A glutamate in one strand of the target sits at the heart of this site, hydrogen-bonded to the backbone of a nanobody's CDR3 loop. The target is a DUF2283 domain-containing protein from Corynebacterium.

Target sequence: MNFEYDPEADAAYLTLTQSGVLPEQQISAITTEGMEGEIEIDVDENGKVIGIEFVNASLILPSDFLKKSNRIS

Starting nanobody: EVQLVESGGGLVQPGRSLTLSCAASGFGSHFRSVGWYRQAPGKQRELVAAIARSETNYADSVKGRFTISRDNAKNSIYLQMNSLRPEDTALYYCAIGRYGRTISTNEENYYYWGQGTQVTVSS

The two are predicted to dock like this:
Amino acid sequence: MNFEYDPEADAAYLTLTQSGVLPEQQISAITTEGMEGEIEIDVDENGKVIGIEFVNASLILPSDFLKKSNRIS
Amino acid sequence: EVQLVESGGGLVQPGRSLTLSCAASGFGSHFRSVGWYRQAPGKQRELVAAIARSETNYADSVKGRFTISRDNAKNSIYLQMNSLRPEDTALYYCAIGRYGRTISTNEENYYYWGQGTQVTVSS
Repeated sequence: MNFEYDPEADAAYLTLTQSGVLPEQQISAITTEGMEGEIEIDVDENGKVIGIEFVNASLILPSDFLKKSNRIS
Repeated sequence: EVQLVESGGGLVQPGRSLTLSCAASGFGSHFRSVGWYRQAPGKQRELVAAIARSETNYADSVKGRFTISRDNAKNSIYLQMNSLRPEDTALYYCAIGRYGRTISTNEENYYYWGQGTQVTVSS
């Protein structure tokens, strides 16, 4: 399991399986009032969650958490 | 099983146009961002254009001349290149990114790559 934050794109991704595994389905535009970004959930052909994308990550994730996370420049 | 095949490259005169195609197989390309990269001799590979679910991004050097598009029914991604210049001469690759919604310019976020198609712009 690997969580990486990309500060240039302000996106984060949680990989629950191997890197590069491609989804068969997605649950998209997961957001609520007051949330200044969204979450995308990647699902494989067996209905398993394989990854989670955080859009506008700095606006929807705690700053202390992001500071401790692995970064992609 | 996952494959990307670029086509449409060639030798053209400055000012002319080309359309590059990237045929994807083994997955649905609309679930991921797709980028067109290029590499000229002796230079590092650079992102030229990328497309995500509802966003596009272009390098400054090609903005207004190049257009990326996607045909989900054909599982294909296109790069329309107009007003070509000698500086556009390069090997052009399509690549599949980590994100579905976000566009990244970081090459490390692109996992699958085609073999490339050569574009040469010369008098």

All structures and changes in binding described here come from computation, and none has been measured at the bench.

The glutamate is target E53, and the binder's G100, R101 and T102 run alongside it. The site is rich in acidic residues, including target E4, D6, E8, E38, E40 and D42, while A11, Y13 and the loop from S19 to P23 offer surfaces for packing. The binder's CDR1 lies against that loop and the strand after it, and R53 in its CDR2 forms a salt bridge with target E40. Each step makes substitutions in the template, the best design so far, which is initially the starting nanobody.

Step 1, R98S/N106Y, is predicted to destabilize the complex greatly. In the template, R98 of CDR3 forms a salt bridge with target E4 and rests against Y13, whereas binder N106 only grazes target I72 and S73. Serine is probably too short to replace the arginine's contacts, but the variant cannot be placed reliably, and either substitution could be responsible. Both are discarded.

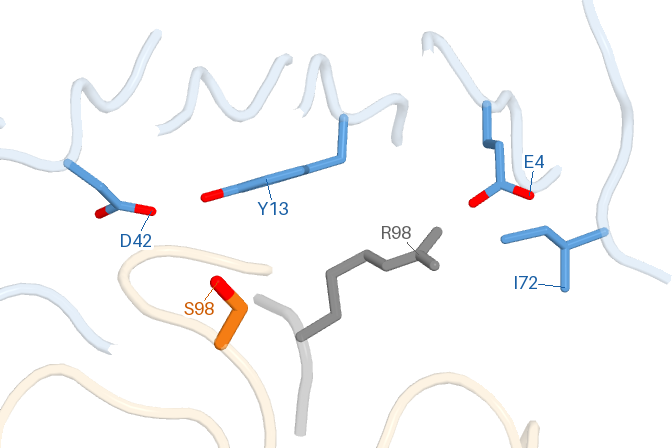
R98S laid onto the template's pose near target E4, Y13, D42 and I72, with the old side chain gray, the new one orange and target residues blue. The close-ups each come from a single predicted structure, whose polar contacts are dashed; the text counts only contacts that most of the models share.

In step 2, S104K brings a large predicted destabilization. The template's CDR3 serine hydrogen-bonds to target D6. Lysine might seem a natural partner for an aspartate, yet no dependable binding geometry emerges. A plausible reading is that a short hydroxyl fits this spot and a long charged chain does not. S104 stays.

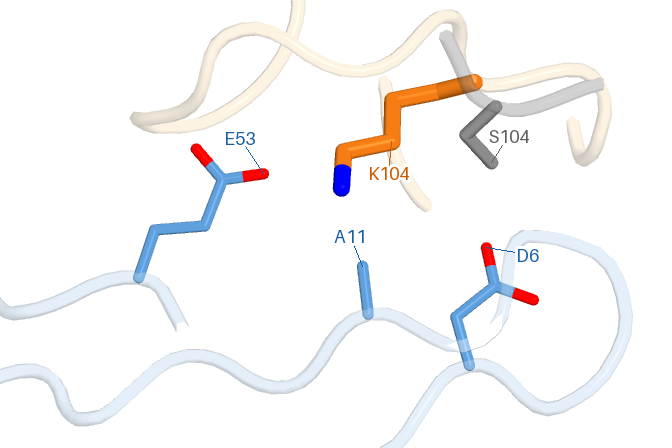
S104K with target D6, A11 and E53.

Step 3 combines R32E/R98K and is predicted to destabilize the complex. R32 in CDR1 forms a salt bridge with target D42, hydrogen-bonds to Y13 and lies against L22 and P23. Glutamate would put like charges together near D42, while lysine at binder position 98 keeps the charge that pairs with target E4. The reversal is therefore suspect, but it is not isolated and the variant's pose is uncertain. The template is unchanged.

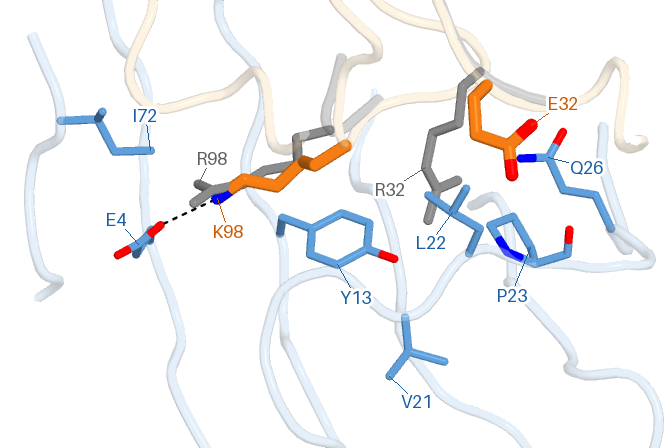
R32E/R98K with target residues including E4, Y13, L22 and P23.

T102V, in step 4, is predicted to make the complex less stable. Valine resembles this CDR3 threonine in shape but lacks its hydroxyl. Both side-chain and backbone hydrogen bonding to target E53 disappear, and packing moves from target A11 to V55. Binder Y99 gains contacts with target D6, A11 and A12, which apparently do not make up for the lost polar anchor. Threonine is retained.

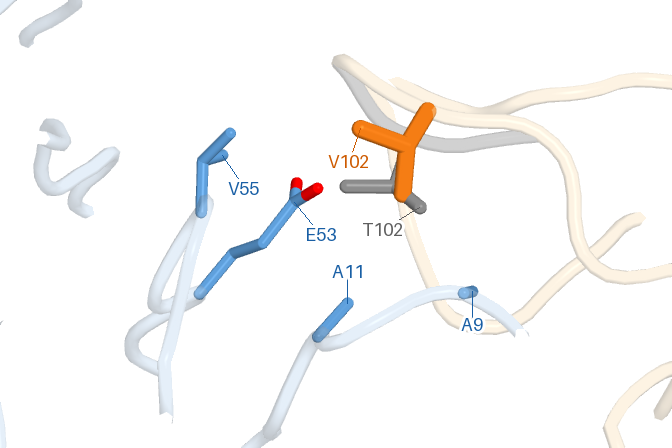
T102V with target A9, A11, E53 and V55.

Step 5 introduces G100R, which is predicted to destabilize the complex. The CDR3 glycine bonds to target E53 through its backbone, and the arginine variant has no trustworthy pose. Such a close main-chain approach may leave too little room for a long side chain, however well its charge complements the target. The template keeps G100.

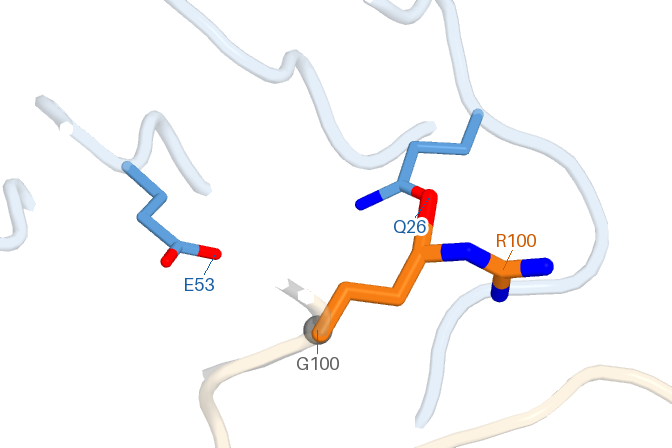
G100R with target Q26 and E53.

With N109S in step 6, predicted stability is essentially unchanged. The CDR3 asparagine hydrogen-bonds to target D6 and packs against I72, whereas the shorter serine hardly reaches either. Those contacts seem to contribute little in this setting. The substitution is not adopted at this step.

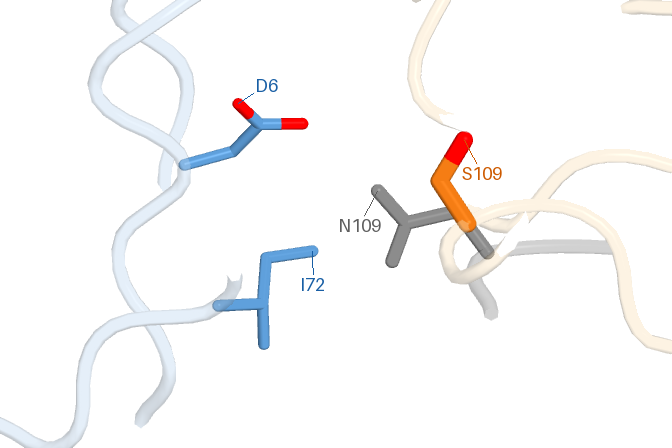
N109S with target D6 and I72.

Step 7, H30G/N109S, is predicted to stabilize the complex and becomes the template. H30 in CDR1 has no lasting contact, but G30 forms main-chain hydrogen bonds with target P23 and E24, and neighbouring binder S29 also bonds to E24. S109 again only brushes the target. Because N109S alone is neutral, the gain appears to depend on H30G, whose flexibility may let CDR1 settle against the target backbone in this design.

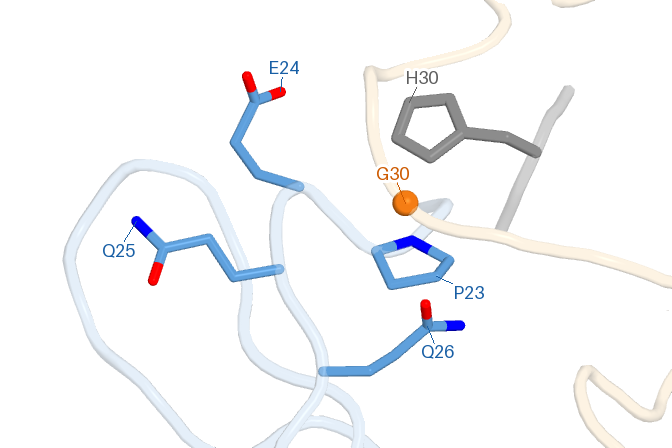
H30G, with the old binder laid onto the new pose, beside target P23, E24, Q25 and Q26.

In step 8, the CDR3 pair R98M/Y99F is predicted to stabilize the complex. M98 gives up the arginine's salt bridge and its contact with target Y13, packing instead against target E4 and I72. F99 keeps the tyrosine's contacts with target A11, Y13 and E53 and adds D6 and A12. Binder N106 and E108 now engage target I72, and binder S109 hydrogen-bonds to target D6. The less polar pair may seat the loop more snugly, though neither substitution can be credited alone. Both enter the template.

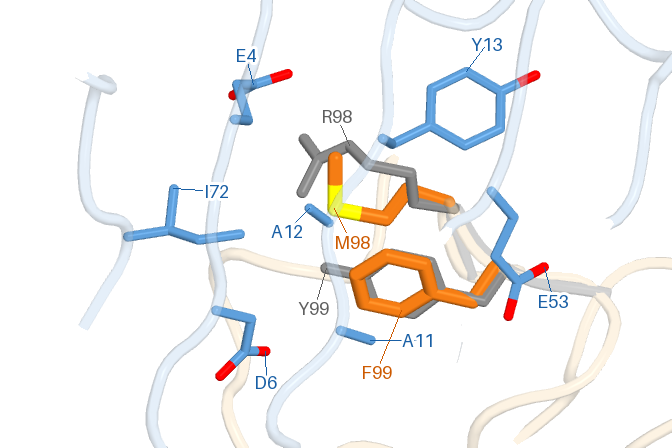
R98M/Y99F with target E4, D6, A11, A12, Y13, E53 and I72.

Step 9, G28S/E55D, leaves predicted stability about where it was. S28 in CDR1 gains a hydrogen bond to target E24, which the glycine scarcely touches, and binder F31 gains packing nearby. In exchange, binder S29 loses its bonds to target E24, and binder G30 its bond to target P23, so the changes may cancel. Position 55 in CDR2 makes no persistent contact in either form. Neither substitution is kept.

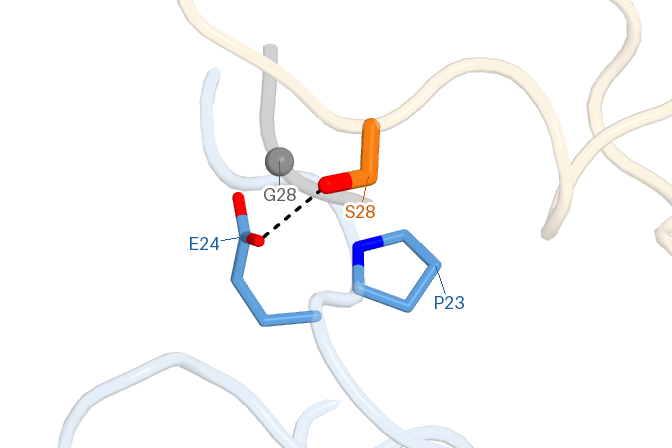
G28S with target P23 and E24.

G100A, in step 10, is predicted to be neutral. Alanine preserves the backbone hydrogen bond to target E53 and adds no contact. Taken with G100R, this suggests that the position has room for a methyl group but not for a long charged chain. Glycine remains in the template.

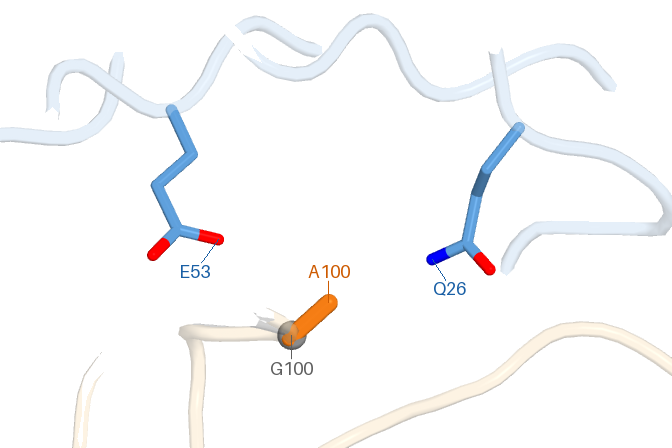
G100A with target Q26 and E53.

Step 11 makes G28E/R32W in CDR1, and the complex is predicted to be strongly destabilized. E28 finds no stable partner. W32 still packs against target P23 but loses the arginine's salt bridge to D42, its packing against L22 and its hydrogen bonds to Y13 and the V21 backbone. Binder S29 also releases target E24. Loss of the arginine's polar network is a likely cause, although an added negative charge near target E24 could contribute. The pair is dropped.

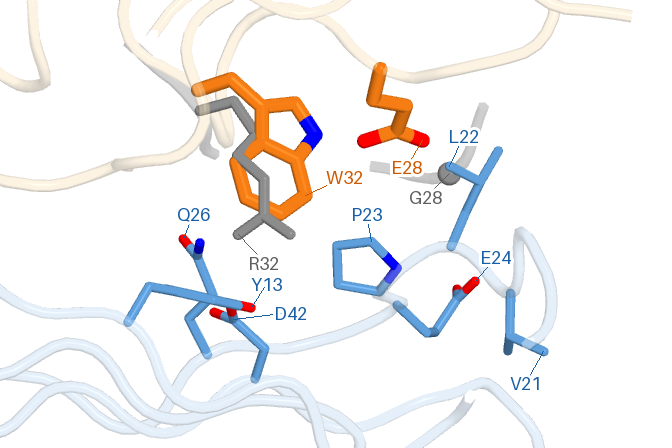
G28E/R32W with target residues including Y13, V21, P23, E24 and D42.

In step 12, S109K is predicted to destabilize the complex. Lysine trades the serine's hydrogen bond to target D6 for packing there and a salt bridge with target E4. Meanwhile binder M98, N106 and E108 all lose hold of target I72. The new ion pair seems to come at the expense of the surrounding loop's fit, and S109 is retained.

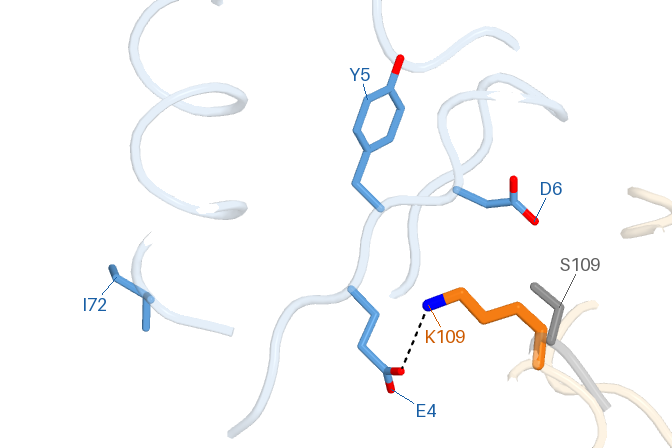
S109K with target E4, Y5, D6 and I72.

R32Y, the substitution in step 13, lowers the predicted stability of the complex. Tyrosine makes only glancing contact with target L22 and reproduces none of the arginine's polar interactions, while binder Y111 slips off target S19 and G20. This single substitution shows that position 32 matters on its own, probably because arginine can both lie along the target loop and reach D42 with a positive charge. R32 stays.

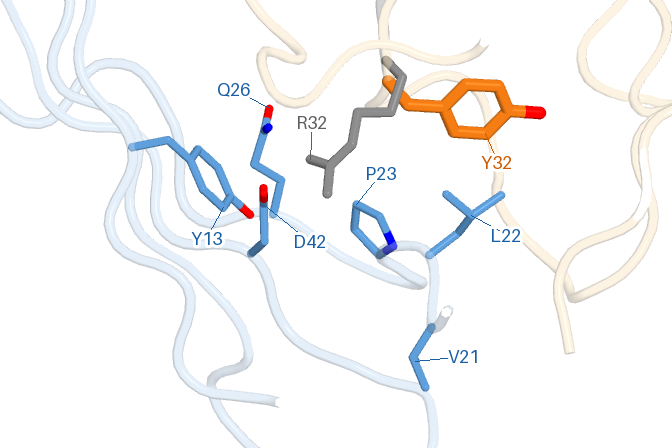
R32Y with target Y13, V21, L22, P23, Q26 and D42.

For step 14, S109N/Y111A, the prediction is a large destabilization. N109 still hydrogen-bonds to target D6, but A111 in CDR3 loses the ring's packing against target S19 and G20. Asparagine and serine are interchangeable at position 109 in step 6, so removal of the ring is the likelier cause, although that comparison uses an earlier template. Neither change is carried forward.

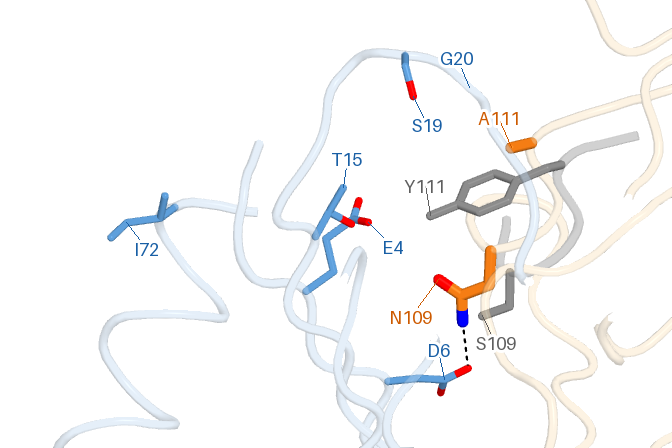
S109N/Y111A with target residues including D6, S19, G20 and I72.

Step 15, Y111W, is predicted to stabilize the complex. Tryptophan keeps the contacts with target S19 and G20 and extends to Y13 and L22. Its larger ring appears to bridge the target's strand and loop, enough to outweigh the loss of binder R32's hydrogen bonds to target Y13 and V21 and of framework V2's contact with target L22. W111 joins the template.

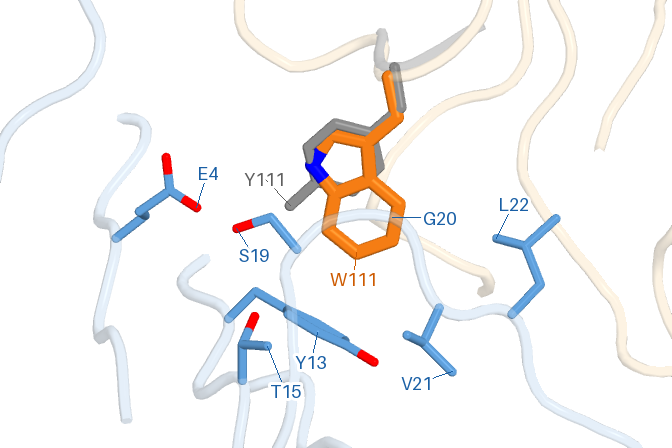
Y111W with target residues including Y13, S19, G20 and L22.

In step 16, the reversion G30H has no appreciable effect on predicted stability. Histidine loses the backbone bonds to target P23 and E24, and binder S29 lets go of E24, but binder F31 gains packing along target E24, Q25 and Q26. CDR1 seems to have alternative arrangements of similar worth in this template, so the benefit seen in step 7 may depend on context. G30 is kept.

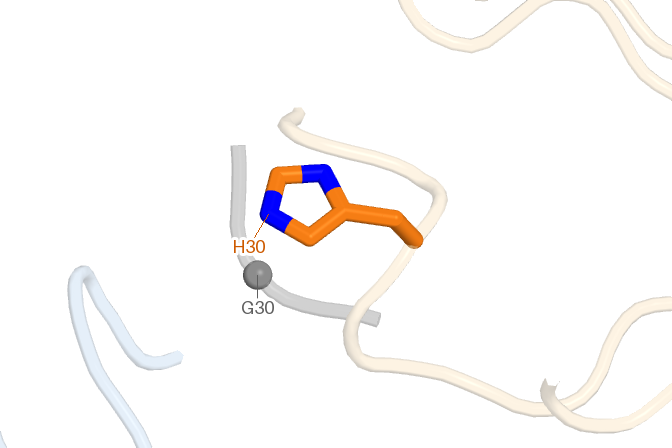
G30H, with the old binder laid onto the new pose and no target residue near enough to draw.

Step 17, the reversion M98R/F99Y, is predicted to destabilize the complex sharply. R98 recovers its salt bridge with target E4 and its packing against Y13, while binder Y99 hydrogen-bonds to target D6 but no longer packs against D6 or A12. In CDR1, S29 and G30 lose hydrogen bonds. As in step 8, the nonpolar pair appears to fit better despite offering fewer polar interactions, and it remains in the template.

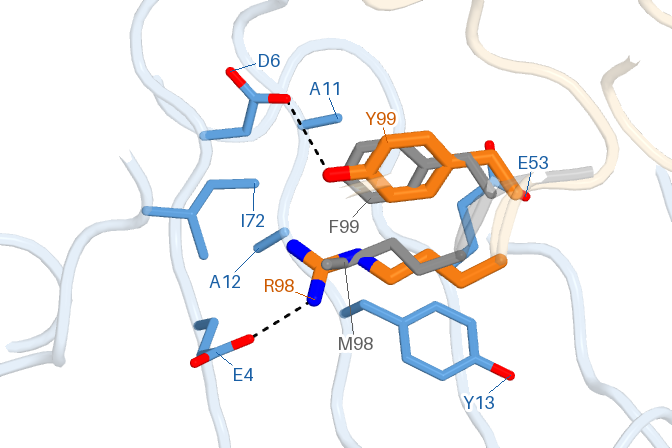
M98R/F99Y with target E4, D6, A11, A12, Y13, E53 and I72.

M98V/R101K, in step 18, is predicted to leave the complex much less stable. V98 contacts target Y13 in place of I72. K101 in CDR3 preserves the salt bridge to target E38 and the backbone bond to E53, but not the backbone bond to E40, and binder S29 and G30 again lose hydrogen bonds. These modest contact changes do not clearly explain so large an effect or show which substitution causes it. Both are rejected.

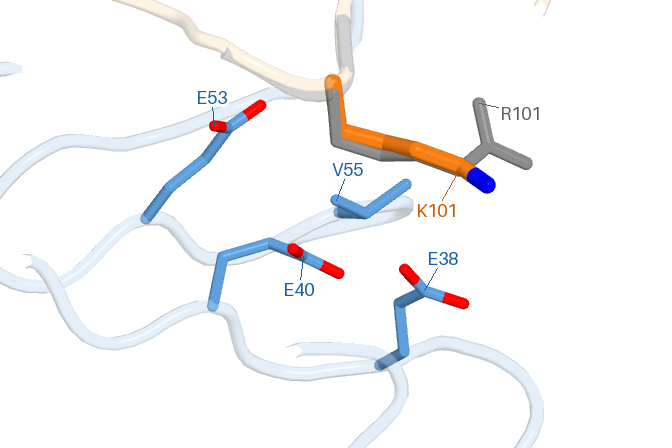
R101K with target E38, E40, E53 and V55.

The best design overall is the template from step 15, carrying H30G/R98M/Y99F/N109S/Y111W. Its interface is modelled with confidence, and its complex is predicted to be far more stable than that of the starting nanobody.

Final nanobody: EVQLVESGGGLVQPGRSLTLSCAASGFGSGFRSVGWYRQAPGKQRELVAAIARSETNYADSVKGRFTISRDNAKNSIYLQMNSLRPEDTALYYCAIGMFGRTISTNEESYWYWGQGTQVTVSS

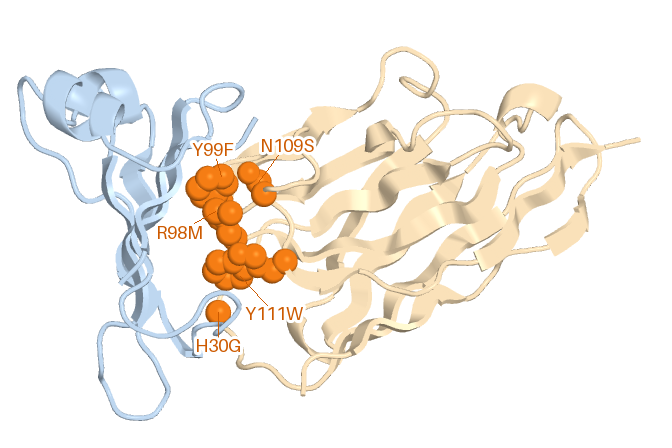
The whole final complex, with the target pale blue, the binder pale orange and side chains that differ from the start shown as orange spheres.

Against this target, the predictions favor a CDR3 whose backbone lies close to target E53, with glycine or alanine at binder position 100 and a hydroxyl-bearing threonine at 102. They favor short polar side chains facing target D6, namely serine at 104 and serine or asparagine at 109. Packing is best supplied by methionine and phenylalanine together at 98 and 99, covering target I72 and the strand from A11 to Y13, and by a large aromatic at 111, where tryptophan spans target Y13, S19, G20 and L22. Arginine is preferred at binder position 32, opposite target D42, and is worth keeping at 101, opposite target E38, although that position is never changed alone. CDR1 positions 28 and 30 appear more forgiving, with glycine a sound choice at each.

The predictions argue against adding positive charge simply because the site is acidic, since arginine at binder position 100 and lysine at 104 or 109 are each expected to weaken binding. They also disfavor replacing R32 with an aromatic or acidic residue, removing the hydroxyl at 102 and cutting away the ring at 111. A new salt bridge appears to be worth less here than side chains sized to preserve the loop's packing and backbone hydrogen bonds.